Reshaping a nanobody against a Bacteroidota nucleotidyltransferase domain

The surface this nanobody covers is a patchwork of helix, strand and loop, with aromatic and small greasy side chains lying near several aspartates and a few positive charges. It belongs to our target, a nucleotidyltransferase domain-containing protein from Bacteroidota. Every structure and outcome here is a model's prediction, and none has been checked at the bench.

The target: MLHDYVDICRELVLSTIDSNRYAVFLFGSRARGNHFPHSDIDIGLWGNEEMDARTMLDLEEALENSMIPYKVDLVDFKRTDESFRKVALENIVIWNSPPAFHWPLTTTTVH

The starting nanobody: EVQLVESGGGVVQPGGSLRLSCVASRIGYIPDSMAWYRQTPGNQRDWLATILDSDYLLYADSVKGRFTVSRDNAKNTVYLQMNSLRPEDTALYYCRDVTSDYWGQGTLVTVSS

Folding the sequences together gives this model.
Amino acid sequence: MLHDYVDICRELVLSTIDSNRYAVFLFGSRARGNHFPHSDIDIGLWGNEEMDARTMLDLEEALENSMIPYKVDLVDFKRTDESFRKVALENIVIWNSPPAFHWPLTTTTVH
Amino acid sequence: EVQLVESGGGVVQPGGSLRLSCVASRIGYIPDSMAWYRQTPGNQRDWLATILDSDYLLYADSVKGRFTVSRDNAKNTVYLQMNSLRPEDTALYYCRDVTSDYWGQGTLVTVSS
């Protein structure tokens, strides 16, 4: 009956974070299309500043209290290296892109 | 309060293999994504590989196919299996808890003929 736990995840994350400050995107196996049906959901969060610990805890709590049966892994891309980002951004689904946010030229989006 | 300790470094001939270990103490922490880095004198640390909390694996192009990261949750340990080692792999190798930004002390790998 429920169609899309990933879409529920998307709506919950976007309702919890400041979408004017943070790019939000799906990456990992689900974005590449090579995931198992029960695979975890990998979410990238990327702003000009590291996401504060309180916001991360609020997001984690909201996701844990949701109907989503899979683990959701939240990765603050401000804490990652450029070389990591180059690999991680090869296959992503963009959920939010703030007006002032600039994606690296090597970013490859999927549907 | 998180302590990361790398081990398993040493001297090996070109073409050889080593397995590095990173043991983490996570008192008061939820387990997170773990990464491996290396550093040569005078240079920045180079990212090599990450195992996300989801067990999704990412590798830098320079080590893809030669290095493998894995995790043993029962031992709170992350491994880096390094095969087909080359002299340019000589470096100090570090593990990192990516979310909390804790680093280990490093373990030295020397590849020389």

Numbering runs sequentially along each chain, without an antibody scheme. Swaps are always in the binder, and each mutant is compared with the parent sequence, the best design up to that point.

Problem: Would Y29I/Y56T/L58F likely compromise the binder's hold on the target?

Solution: Unlikely; the predicted hold tightens, and this becomes the parent sequence. In CDR2, F58 keeps the leucine's contacts with target F84, V87 and A88 and also reaches F27 and R32, as a broad ring can. Position 56 trades contact with target G28 and S29 for a hydrogen bond to D42. Position 29, in CDR1, makes no lasting contact either way. The swaps arrive together, so none takes sole credit.

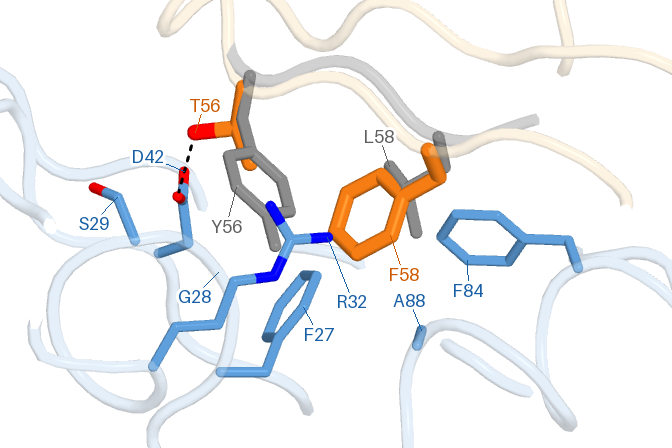
L58F and Y56T near target F27, R32, D42 and F84, with old side chains gray, new ones orange and target residues blue. Here and below, any dashes link polar atoms that lie close in one sampled model; the text follows the consensus of the predictions, so the two can differ.

Problem: Does D53I/R96Q improve recognition of the target?

Solution: No, predicted recognition worsens sharply, and the model cannot settle on a placement. D53 in CDR2 had a salt bridge to target K71 and a backbone hydrogen bond to D73, while R96 in CDR3 only grazed target D81. A greasy isoleucine may suit that charged spot poorly, but either swap could be responsible.

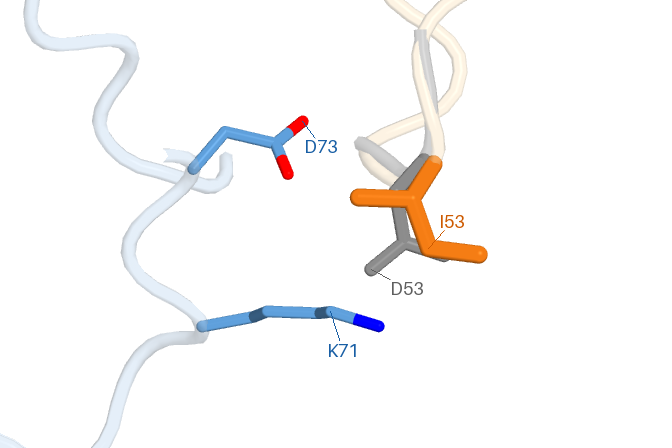
D53I, overlaid on the parent's pose, beside target K71 and D73.

Problem: Plainly, does S54W/T56E help or harm binding?

Solution: It harms predicted binding, leaving no reliable pose. In the parent, binder S54 hydrogen-bonds to target D42 and D73, and T56 to D42. Tryptophan probably crowds this acidic cluster, and glutamate may be repelled by it.

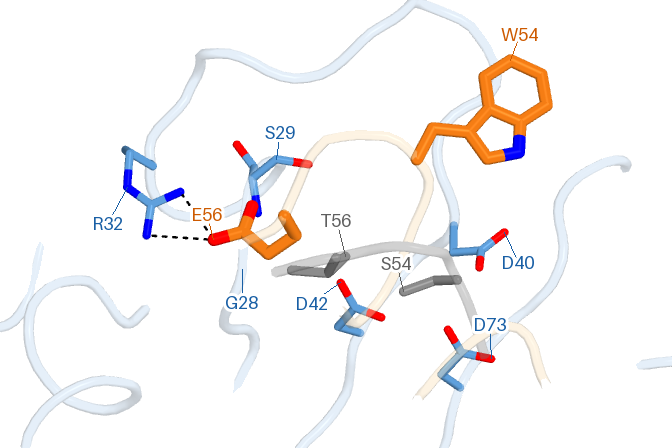
S54W and T56E near target D40, D42 and D73.

Problem: Would I30S/D53S loosen the binder's hold?

Solution: Unlikely; the modelled hold tightens, and both swaps carry forward. D53 paired with target K71 but also sat near the like charge of D73. Serine gives up the salt bridge and hydrogen-bonds to target D40 and D73. Easing the repulsion plausibly outweighs that loss and the lost contact between binder L52 and target V75. Position 30 has no stable contact before or after, though its share cannot be separated.

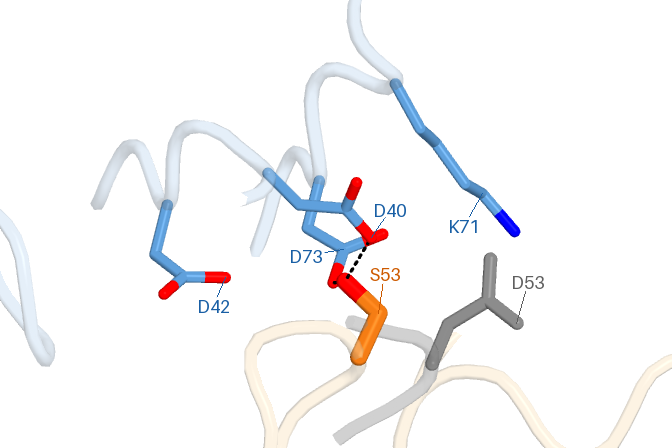
D53S among target D40, D42, K71 and D73.

Problem: Does P31D confer better recognition?

Solution: Yes, predicted recognition improves, making this the parent sequence. The CDR1 proline had no regular partner, whereas aspartate forms a salt bridge with target K71. The backbone of binder S30 also bonds to K71, while L52 regains target V75 and S54 settles against D73. The lysine seems well served by an acid placed outside CDR2.

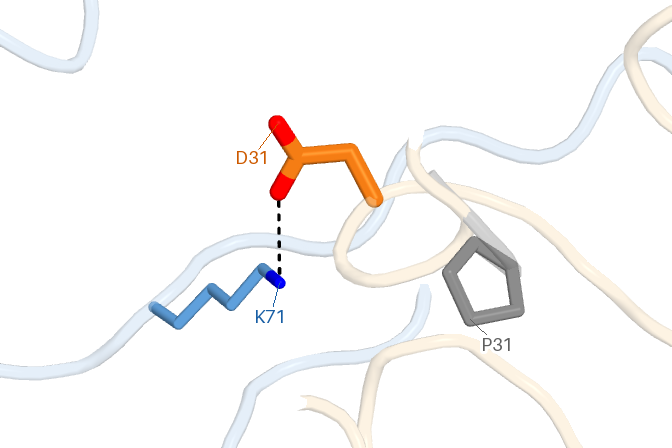
P31D and target K71, with the old binder overlaid on the new pose.

Problem: Does T99L help or harm binding?

Solution: It harms predicted binding badly. This CDR3 position keeps its backbone hydrogen bond to target R79, but binder R96 loses its salt bridge to target D81, and V98 leaves target T80. The bulkier leucine may unsettle the loop.

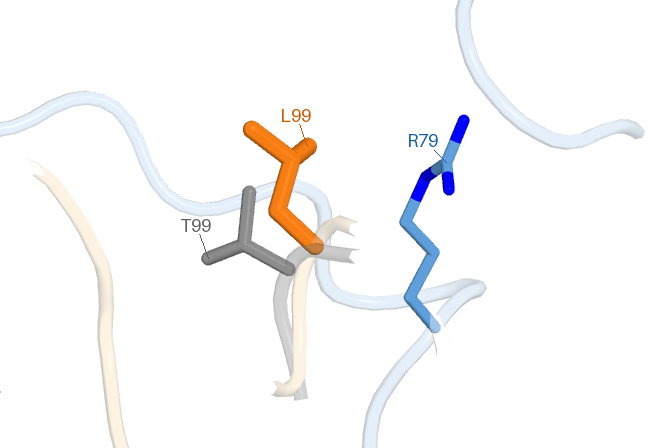
T99L beside target R79.

Problem: Is S100D likely to compromise the hold?

Solution: Unlikely; the predicted hold stays about the same, so the parent stands. Serine and aspartate both merely brush target R79, and no salt bridge forms. Binder V98 loses target T80 at no evident cost.

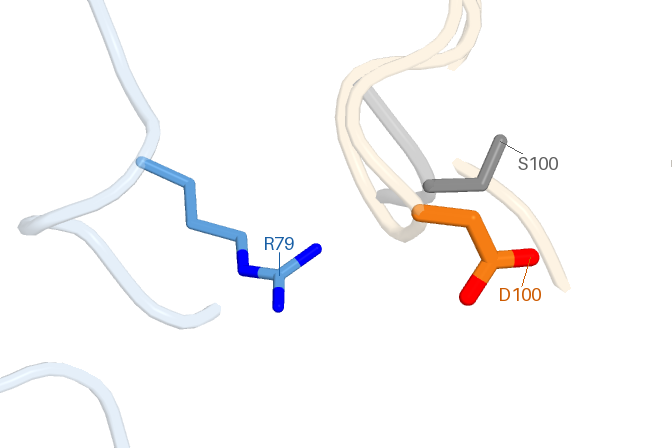
S100D near target R79.

Problem: Does F58V improve recognition?

Solution: No, predicted recognition falls steeply, with no trustworthy pose. The ring spanned target F27, R32, F84, V87 and A88. Valine is also hydrophobic, but is probably too short to cover that patch.

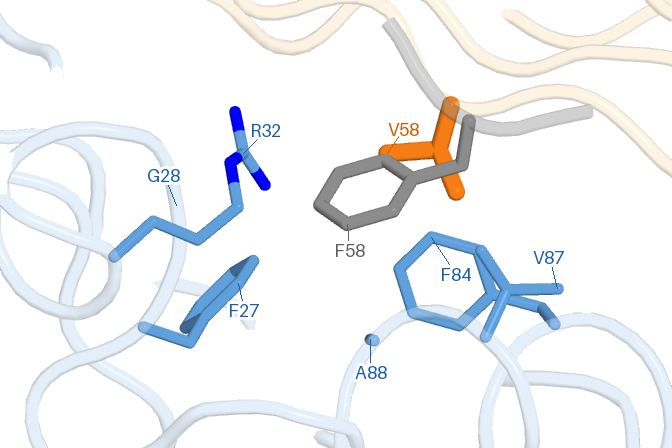
F58V facing target F27, R32, F84, V87 and A88.

Problem: Does L52V help or harm binding?

Solution: Neither, really, in the model, and the parent stays. This CDR2 valine keeps target V75 and touches D73, but gives up F27 and D42. Its neighbors adjust: binder S53 gains a hydrogen bond to target D40, S54 loses its bond to D42, and D55 nears the like charge of D40. The gains and losses appear to cancel.

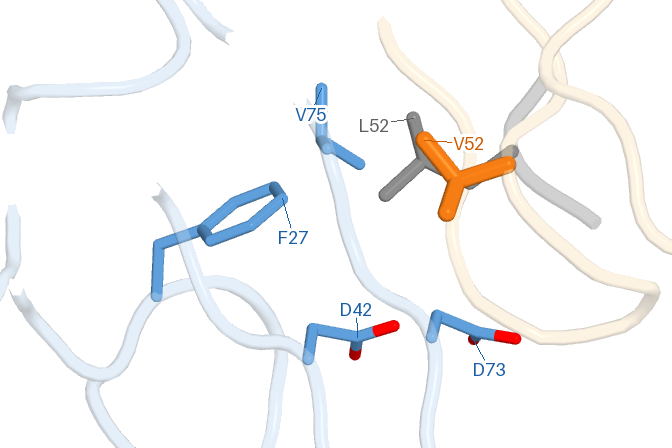
L52V among target F27, D42, D73 and V75.

Problem: Would G28T/T99L weaken the hold?

Solution: Yes, the predicted hold weakens. Binder position 28, in CDR1, stays off the target. L99 keeps the backbone bond and leans on target R79, but the salt bridge from binder D31 to target K71 goes, as does V98's contact with target T80. T99L is the likelier cause, given its effect alone.

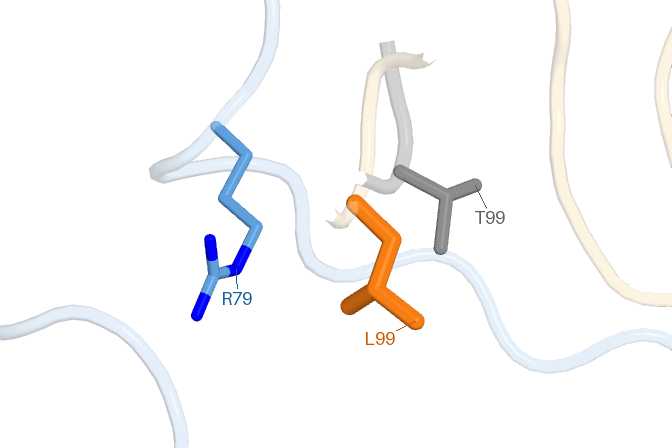
T99L next to target R79.

Problem: Does L52K confer improved recognition?

Solution: No, computed recognition is far worse, and the binder finds no convincing position. Leucine rested against target F27, D42 and V75. Despite the nearby acids, lysine probably puts a charge where a nonpolar side chain fits better.

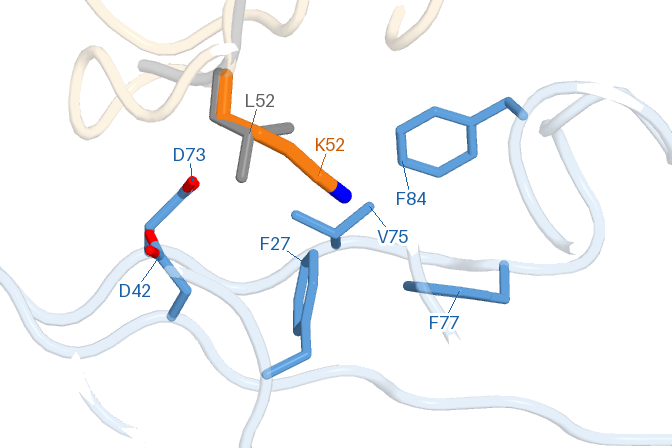
L52K, overlaid on the parent's pose, near target F27, D42, D73 and V75.

Problem: Does D55G/T99L help or harm binding?

Solution: It harms predicted binding. Position 55 in CDR2 has no lasting partner as either residue, and L99 retains the backbone bond to target R79. Binder L52, S54 and V98 lose contact with target V75, D73 and T80, respectively. With T99L present, the glycine cannot be judged separately.

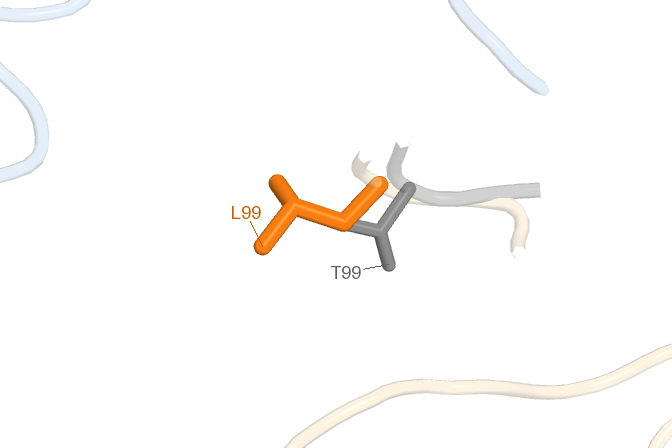
T99L, with no target residue close enough to draw.

Problem: Would D55G/T99L/S100D compromise the hold?

Solution: Yes, severely, by prediction. Position 55 stays clear of the target, 99 keeps its backbone bond to target R79, and 100 only skims that arginine. Binder S53 gains a backbone bond to target D73, while L52 and V98 lose target V75 and T80. These small shifts don't explain so large a drop.

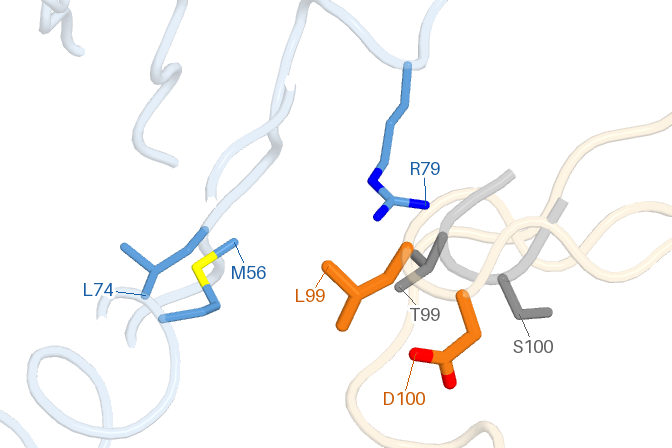
T99L and S100D with target M56, L74 and R79.

Problem: Does D101N improve recognition?

Solution: No; predicted recognition is essentially unaffected, and the swap is not kept. The CDR3 aspartate only grazed target R79, so there was presumably little to lose when asparagine drifts away. Binder S53 gains a backbone bond to target D73, while S54 and V98 lose touch with target D73 and T80.

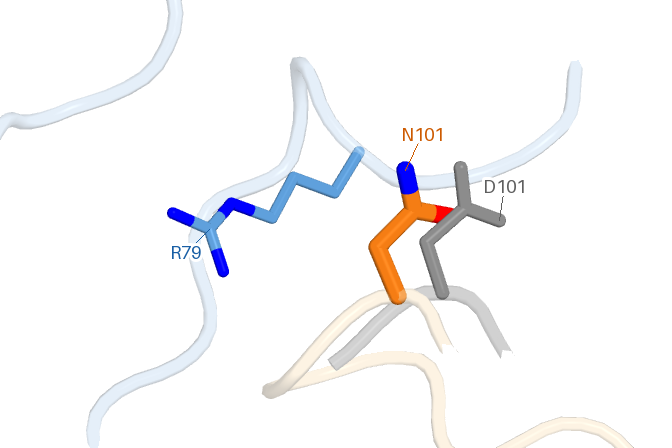
D101N near target R79.

Problem: Does D32K/T99L help or harm binding?

Solution: It harms predicted binding greatly. Binder position 32, in CDR1, has no stable contact either way. L99 keeps its bond to target R79 and reaches V75, but binder L52 loses V75, S54 loses target D73, and D31 loses its bridge to target K71. The new lysine may disturb that neighboring bridge, although T99L alone is already costly.

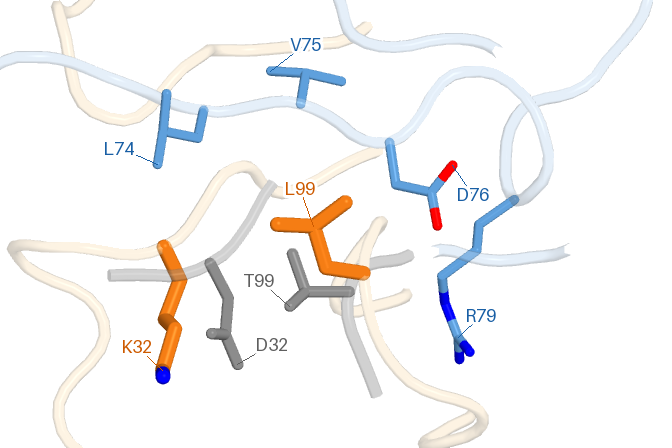
D32K and T99L with target L74, V75, D76 and R79.

Problem: Is G28T/D101N likely to loosen the hold?

Solution: Unlikely; the modelled hold is about the same, and the parent remains. Binder T28 stays off the target, and N101 just brushes target R79, as the aspartate did. Binder L52 and S54 slip from target V75 and D73 without apparent penalty.

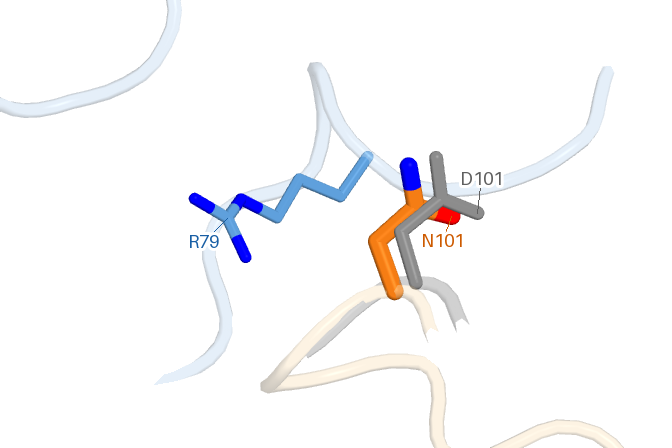
D101N beside target R79.

Problem: Does D32N confer better recognition?

Solution: No; predicted recognition hardly changes, so the parent stays. Neither side chain engages the target consistently. Binder S54 and V98 lose contact with target D73 and T80, as they do in another neutral mutant.

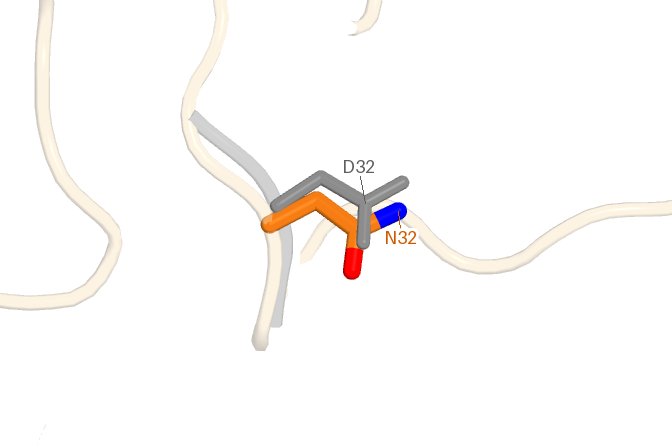
D32N, with no target residue near enough to show.

The best design overall carries Y29I/I30S/P31D/D53S/Y56T/L58F. It is predicted to bind far better than the start, though its modelled interface is only moderately certain.

The final nanobody: EVQLVESGGGVVQPGGSLRLSCVASRIGISDDSMAWYRQTPGNQRDWLATILSSDTLFYADSVKGRFTVSRDNAKNTVYLQMNSLRPEDTALYYCRDVTSDYWGQGTLVTVSS

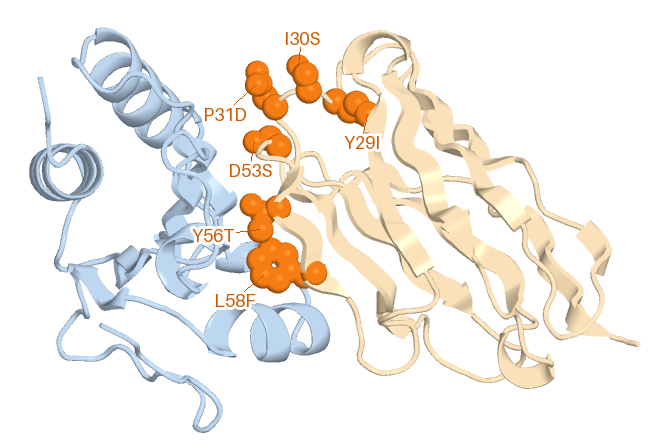
The final complex, with the target pale blue, the binder pale orange and side chains that differ from the start as orange spheres.

So what does this target want? The predictions favor a large hydrophobic side chain, here phenylalanine, at binder position 58 to cover target F27, F84, V87 and A88, with framework W47 and CDR2 T50 alongside. They favor leucine or valine at 52 against target V75, and small hydroxyl side chains at 53, 54 and 56 facing target D40, D42 and D73. An aspartate at 31 suits target K71. Binder Y37 and R96 engage target D81, and the backbone of T99 bonds to target R79.

The swaps tried at 100 and 101, and D32N, offer no predicted gain without other changes to help. The predictions argue against valine at 58, lysine at 52 and leucine at 99, and, less certainly because those swaps came in pairs, against bulky, greasy or acidic side chains facing the target's aspartate cluster.